The target was the catalytic subunit of a bacterial molybdopterin synthase, an enzyme of molybdenum cofactor biosynthesis.

Target sequence: MNITTMMEQIKQHPDYHKAGMILCHNGVVRGTSREGDEVTGLELTVDHERLDQILSEQKKRPGIIEILVHINEGKSLAVGDDVMFLVVAGDIRENVLGSLTDTLNLIKAEVTSKKQYYKQAKK

The site comprised the target's N-terminal Met1 and Asn2, a helical face from Thr4 to Gln12, a second helical face from His48 to Lys59, and a strand from Ile67 to His70. All structures and binding effects described here were computed, and none was measured.

Starting nanobody, numbered sequentially along the chain: QLQLVESGGGLVQAGGSMRLSCAASGSISGYPMGWHRQAPGKQRELVAAISDRGTYYDDSVKGRFTISRDNTKNTVYLQMNSLKVEDTAVYYCARYDFRGGIARTYWGQGTQVTVSS

Co-folded model of the target and the binder:
């Protein structure tokens, strides 16, 4: 899955003519942890039931046309690999920004669990 | 579980043509379909896609490659003309599913395309 494919799907939405903004978030594996440790990889697990609930609720917000998400779950991701794409289409900037922010925060708090891998002295 | 099986890859001279096929074990009707490629040491990239509303081509292949589908045979094709050494890659068939807003990709195993000068 990639952003181009998700953008083309958005443009095919029956209500696309109401869109004034499409906003994309691309999470990427960073080479350092928040504590400054050198990270070599990341793996995610996803609560799919909670994800479905969040997307269903967030799509009901005023001015939202569509929300698409892709999460690279269940595999080892290297530094620089894509973690997630979150794409929100809506009528005006304020509605799109608000929905993307809230959806992203909910996904990080309640949907994803991560396991980080750290560099060792030798392989 | 959906299976996608690519075929038609191999060795071809630069300037030549090749047609890839992707046979699906289930229905592709109503699903967007695509071809991706991955060269050694590079990330997998979207080459072409087809949906009910049209087709997409990467700029590097426009005018040379054509994606098509036969829903009655559950098969997607990639016609590749005027092949360049830069087109050398493993080519993957994909079916996309966007139901519920969760984007999922179903991948084939890939077929090698090698373009020699």
């Amino acid at each position: 899955m990639n952003i181009t494919t998700m953008m083309e799907q958005i443009k095919q939405h029956p209500d696309y003519h109401k869109a004034g903004m499409i906003l994309c978030h691309n999470g990427v594996v960073r080479g350092t942890s928040r504590e400054g440790d050198e990270v070599t990889g990341l793996e995610l697990t996803v609560d799919h039931e909670r994800l479905d609930q969040i997307l269903s609720e967030q799509k009901k917000r005023p001015g939202i046309i569509e929300i698409l998400v892709h999460i690279n779950e269940g595999k080892s991701l290297a530094v620089g690999d894509d973690v997630m794409f979150l794409v929100v289409a809506g009528d005006i900037r304020e509605n799109v920004l608000g929905s993307l922010t809230d959806t992203l925060n909910l996904i990080k708090a309640e949907v994803t669990s991560k396991k980080q891998y750290y560099k060792q002295a030798k392989k | 579980q959906l299976q996608l099986v690519e075929s038609g890859g191999g060795l071809v001279q630069a300037g030549g043509s090749m047609r890839l096929s992707c046979a699906a074990s289930g229905s592709i009707s109503g699903y967007p379909m695509g071809w991706h490629r991955q060269a050694p040491g590079k990330q997998r990239e979207l080459v072409a896609a087809i949906s009910d509303r049209g087709t997409y081509y990467d700029d590097s292949v426009k005018g040379r490659f054509t994606i098509s589908r036969d829903n009655t045979k559950n098969t997607v094709y990639l016609q590749m003309n005027s092949l360049k050494v830069e087109d050398t890659a493993v080519y993957y068939c994909a079916r996309y599913d966007f139901r519920g807003g969760i984007a999922r990709t179903y991948w084939g195993q890939g077929t090698q395309v090698t373009v020699s000068s």

The binder's CDR2 and framework residue Leu46 met the first helix, while CDR3 reached across the target's N-terminus, both helices and the strand. Each trial altered the best design so far, termed the baseline, and was compared with it.

Trial 1 introduced Y56G in CDR2, where the tyrosine had rested against target Thr4 and Glu8. The substitution was disfavored by the calculation. No reliable binding geometry emerged, but glycine presumably left that patch of helix uncovered and loosened the binder's backbone.

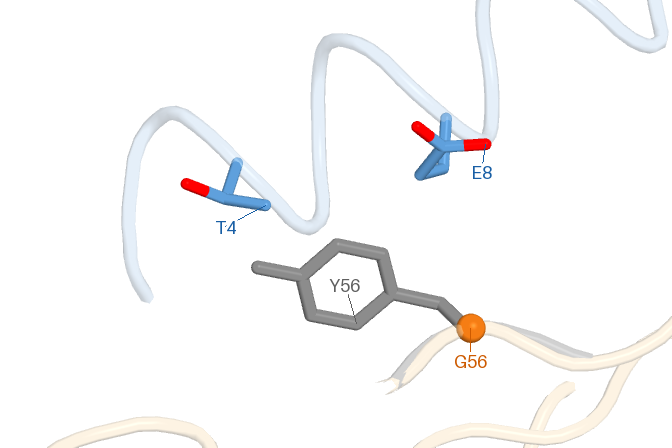
Y56G is overlaid on the earlier pose beside target Thr4 and Glu8, with the old side chain in gray, the new residue in orange and target residues in blue. In every panel, a dashed line is a polar contact in that particular model; only those that persist from model to model count as bonds in the text.

In trial 2, G101S replaced a CDR3 glycine that shared a main-chain hydrogen bond with target Val69. The variant came out behind in the prediction. Its placement was uncertain. Serine can form the same bond, so the difficulty may have been limited room or a backbone conformation suited to glycine.

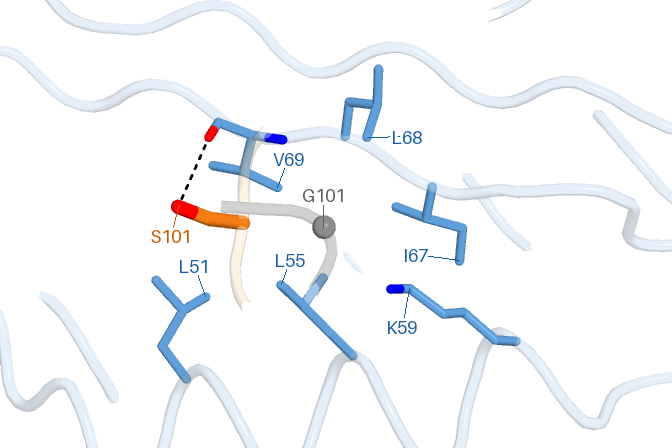
G101S is shown with target Leu51, Leu55, Lys59 and Ile67 to Val69.

Trial 3, G100A, added a methyl group to the preceding glycine, which had only grazed target Leu55 and Lys59. This was predicted to be strongly deleterious. The model settled on no dependable complex. So large a penalty at so light a contact suggested that glycine mattered for the shape of the loop.

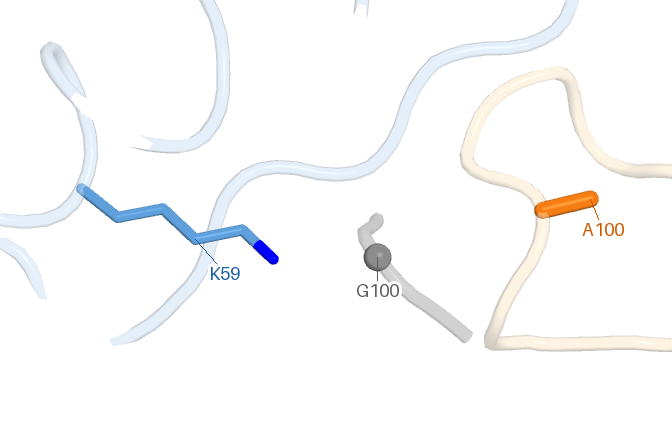
G100A is overlaid on the earlier pose near target Lys59.

Trial 4 tested F98T at a CDR3 phenylalanine nestled among target Met1, Met6, Gln9 and Leu68. By the model, the variant was far less likely to bind. It could not be placed with confidence, probably because the short, polar threonine could not span a largely hydrophobic patch between helix and strand.

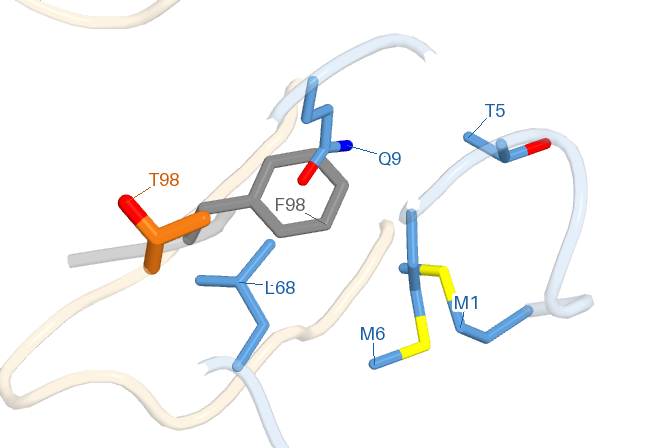
F98T is shown among target Met1, Thr5, Met6, Gln9 and Leu68.

In trial 5, I102W enlarged a CDR3 residue that had lain against target Leu51 and Leu55. The calculation strongly disfavored it. No trustworthy contacts were obtained, and the indole may have been too bulky for the space beside the second helix.

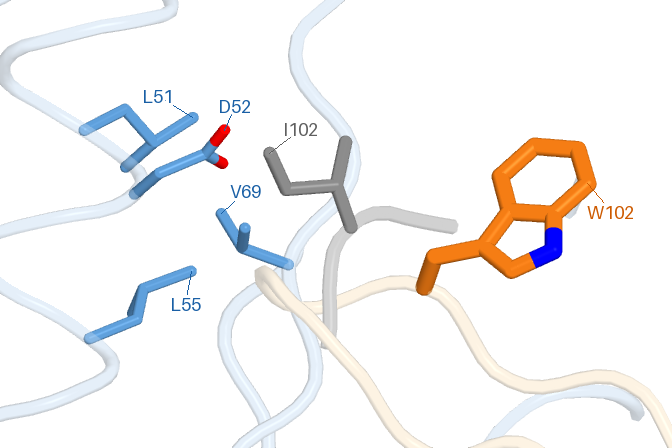
I102W is shown with target Leu51, Asp52, Leu55 and Val69.

Trial 6 made A103W. This CDR3 alanine had touched target Met1 and Met6, while its backbone formed hydrogen bonds with the main chain of Val69 and with His70. The variant came out far behind in the prediction. Its binding mode was unresolved, though a large ring could plausibly have pushed the loop off the strand.

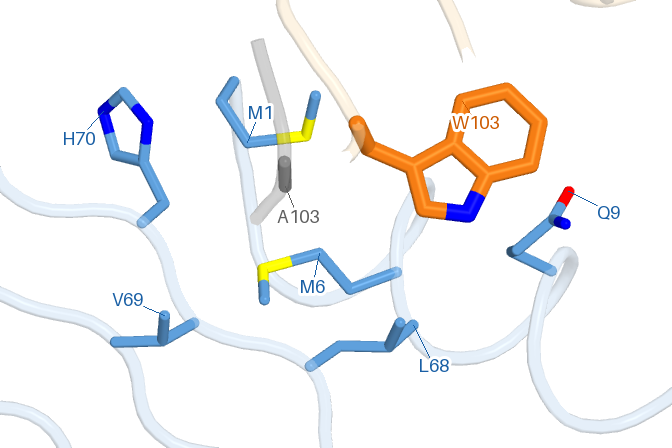
A103W is overlaid on the earlier pose with target Met1, Met6, Gln9 and Leu68 to His70.

Trial 7 placed proline at the same strand-pairing alanine, as A103P. The change was predicted to be highly deleterious. No convincing complex formed in the model. Proline lacks an amide hydrogen and restricts the backbone, either of which could have disrupted pairing with target Val69.

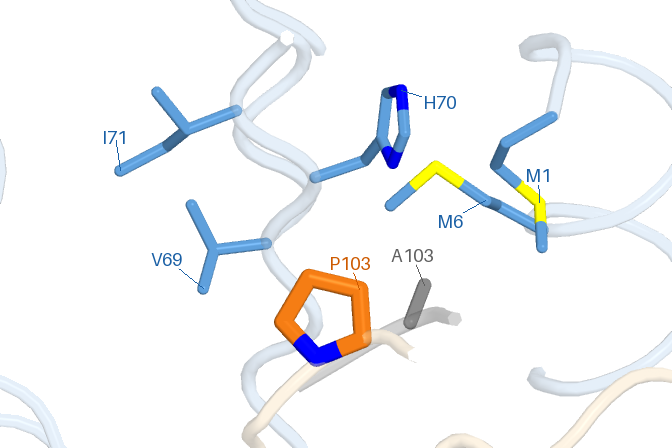
A103P is overlaid on the earlier pose with target Met1, Met6 and Val69 to Ile71.

In trial 8, I102V removed one carbon from the isoleucine that contacted target Leu51 and Leu55. It was favored by the calculation and entered the baseline. Val102 retained the Leu51 contact but lost that with Leu55, so contacts alone did not explain the gain. A compact, branched side chain may have let the loop sit more comfortably.

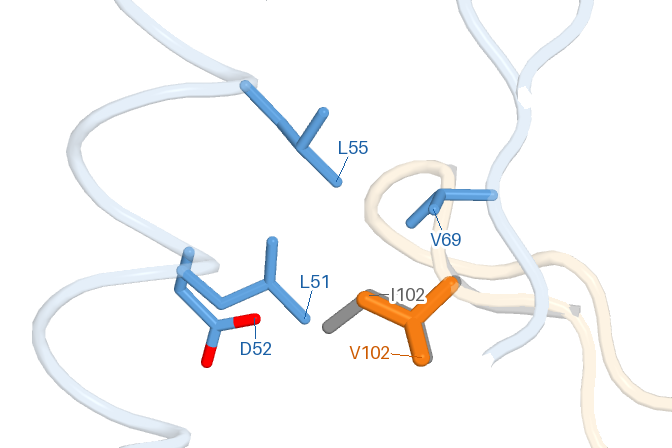
I102V is shown with target Leu51, Asp52, Leu55 and Val69.

Trial 9 applied G100Q to the new baseline, in which the glycine's backbone formed a hydrogen bond with target Lys59. The variant was less likely to bind, by the model. The binder adopted a different pose, with Gln100 touching and hydrogen bonding to target Asp52. These contacts apparently did not compensate for losing glycine's conformational freedom.

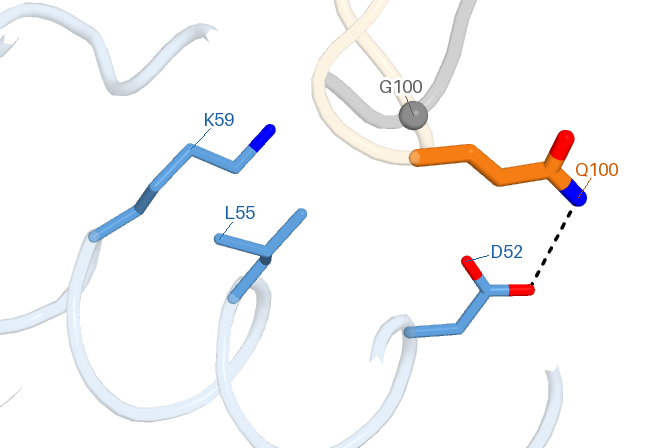
G100Q is shown with target Asp52, Leu55 and Lys59.

Trial 10, A103V, added branching to the alanine beside target Met1, Met6 and the strand. The calculation disfavored it by a wide margin. No reliable pose was found, suggesting that even modest bulk was hard to accommodate so near the paired backbones.

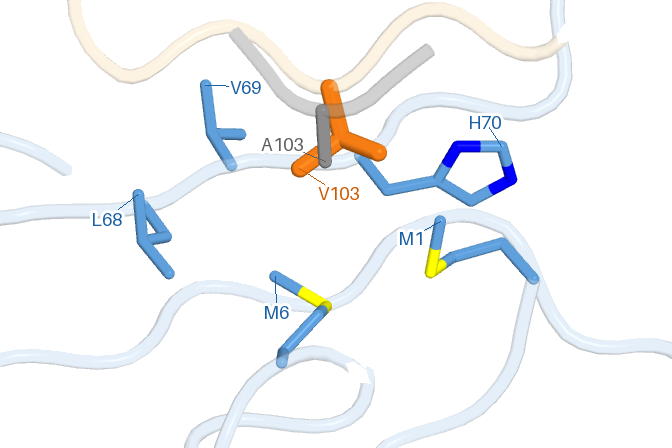
A103V is shown with target Met1, Met6 and Leu68 to His70.

In trial 11, V102F put an aromatic ring in place of the valine touching target Leu51. This came out behind in the prediction. The pose changed, and Phe102 only brushed target Leu68 and Val69. As with tryptophan, the ring seemed too large to settle against the second helix.

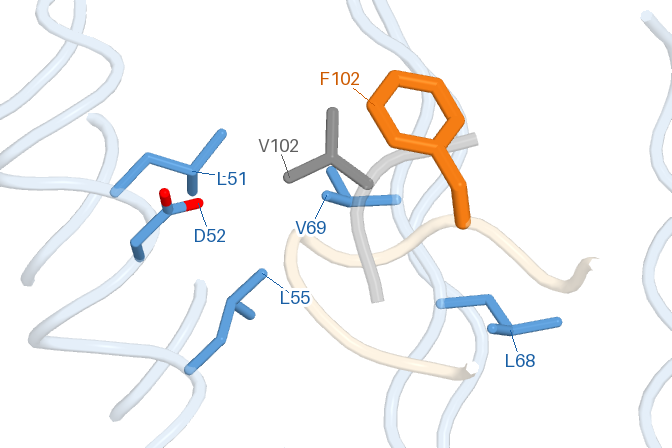
V102F is shown with target Leu51, Asp52, Leu55, Leu68 and Val69.

Trial 12 made S51F in CDR2, where the serine had formed a hydrogen bond with target Gln12. The substitution was predicted to be strongly beneficial and was carried forward with I102V. Phe51 lay against target Glu8, Gln9 and Gln12. Binder Arg53 exchanged its packing against Gln12 for a backbone hydrogen bond to it, and binder Phe98 gained contact with target Thr5. Glutamate and glutamine have methylene groups beneath their polar tips, and covering these probably contributed more than the serine's single bond.

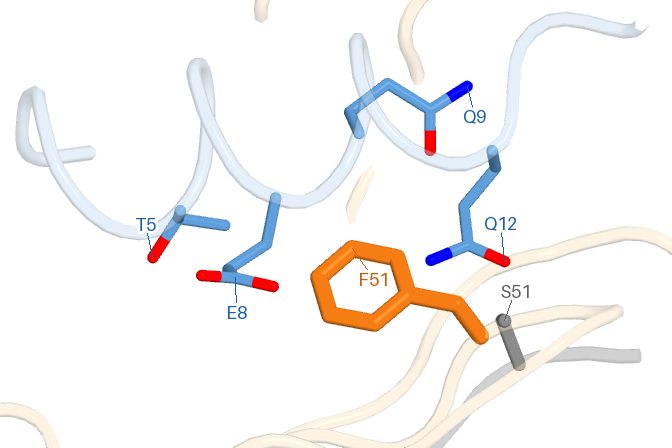
S51F is shown with target Thr5, Glu8, Gln9 and Gln12.

Trial 13, F51D, exchanged the ring lying over target Glu8, Gln9 and Gln12 for a carboxylate. By the model, binding became less likely. In an altered pose, Asp51 sat near the similarly charged target Asp15. Lost packing and electrostatic repulsion may both have contributed.

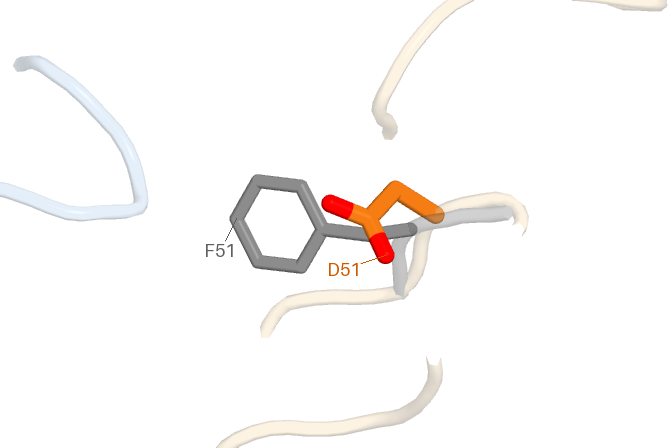
F51D is shown with the earlier binder overlaid on the new pose, with no target residue near enough to be drawn.

In trial 14, A103L lengthened the alanine that touched target Met1 and Met6 and bonded to Val69 and His70. The calculation disfavored the change. Leu103 kept the Val69 bond and contacted target Asn2, Met6 and His70, and binder Val102 gained contact with Val69. However, the His70 hydrogen bond disappeared, and target Met1 lost its contacts with binder positions 96, 98, 103 and 105. Leucine appeared to have displaced the target's N-terminus.

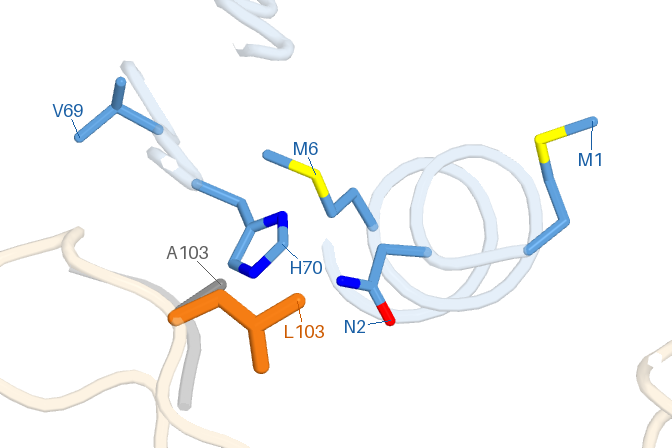
A103L is shown with target Met1, Asn2, Met6, Val69 and His70.

Trial 15, Y96G, removed a CDR3 ring that contacted target Met1 and Thr5 in the baseline. It was predicted to be deleterious. Gly96 made no consistent contact, and binder Arg53 lost its hydrogen bond to target Gln12. The tyrosine likely helped steady the binder along the first helix.

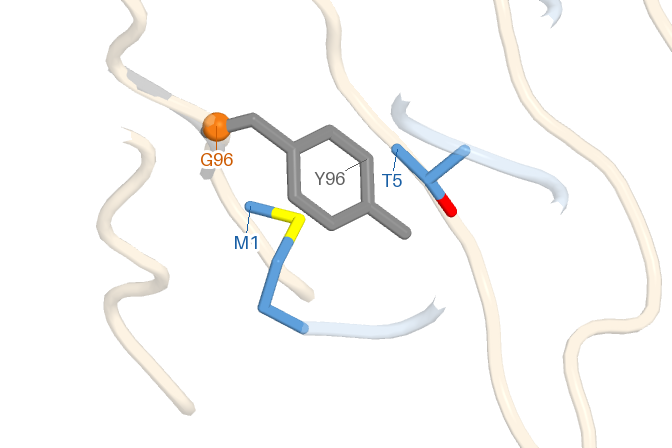
Y96G is shown with target Met1 and Thr5.

Trial 16 introduced a charge, A103E, at the alanine between target Met1, Met6 and the strand. The variant came out far behind in the prediction. It had no well-defined pose, and glutamate was presumably both too large and too polar for this methionine-lined space.

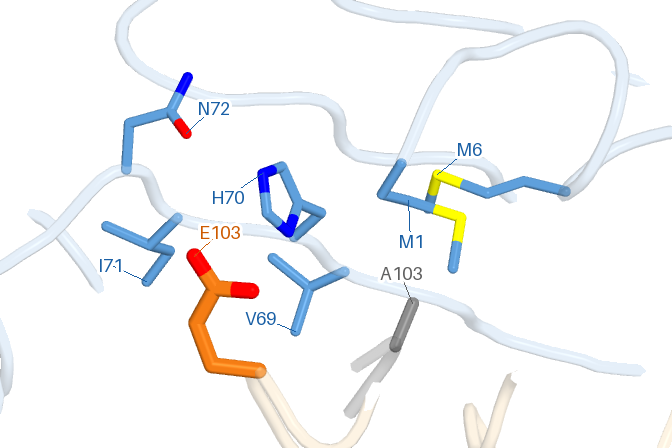
A103E is overlaid on the earlier pose with target Met1, Met6 and Val69 to Asn72.

The best design was S51F+I102V, which came out far ahead of the starting nanobody in the prediction and had a confidently modelled interface.

Final sequence: QLQLVESGGGLVQAGGSMRLSCAASGSISGYPMGWHRQAPGKQRELVAAIFDRGTYYDDSVKGRFTISRDNTKNTVYLQMNSLKVEDTAVYYCARYDFRGGVARTYWGQGTQVTVSS

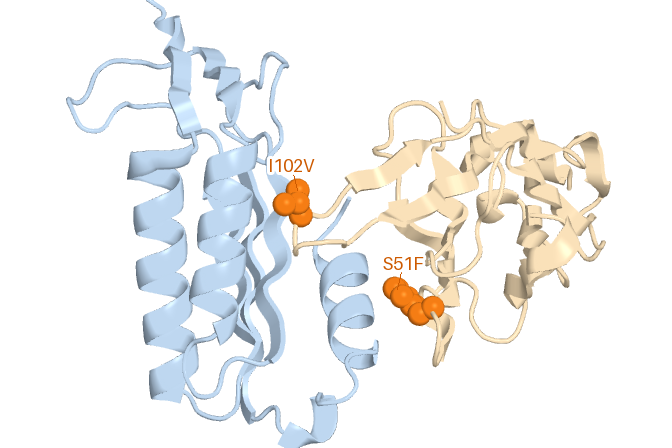
The final complex is shown with the target in pale blue, the binder in pale orange and the S51F+I102V side chains as orange spheres.

Overall, the predictions favored aromatic coverage of the target's N-terminus and first helix. Binder Phe51 covered Glu8, Gln9 and Gln12, Tyr56 met Thr4 and Glu8, Tyr96 met Met1 and Thr5, and Phe98 bridged this region to Leu68. Binder Leu46, Arg53 and Thr105 added contacts but were not varied. Along the target's strand and second helix, the predictions favored small binder residues: glycine at 100 and 101, valine at 102 against target Leu51, and alanine at 103, with the backbones of 101 and 103 bonded to target Val69. They argued against stripping away the aromatic rings, adding side chains at 100 or 101, placing a ring at 102, using proline or larger residues at 103, and introducing negative charge at 51 or 103.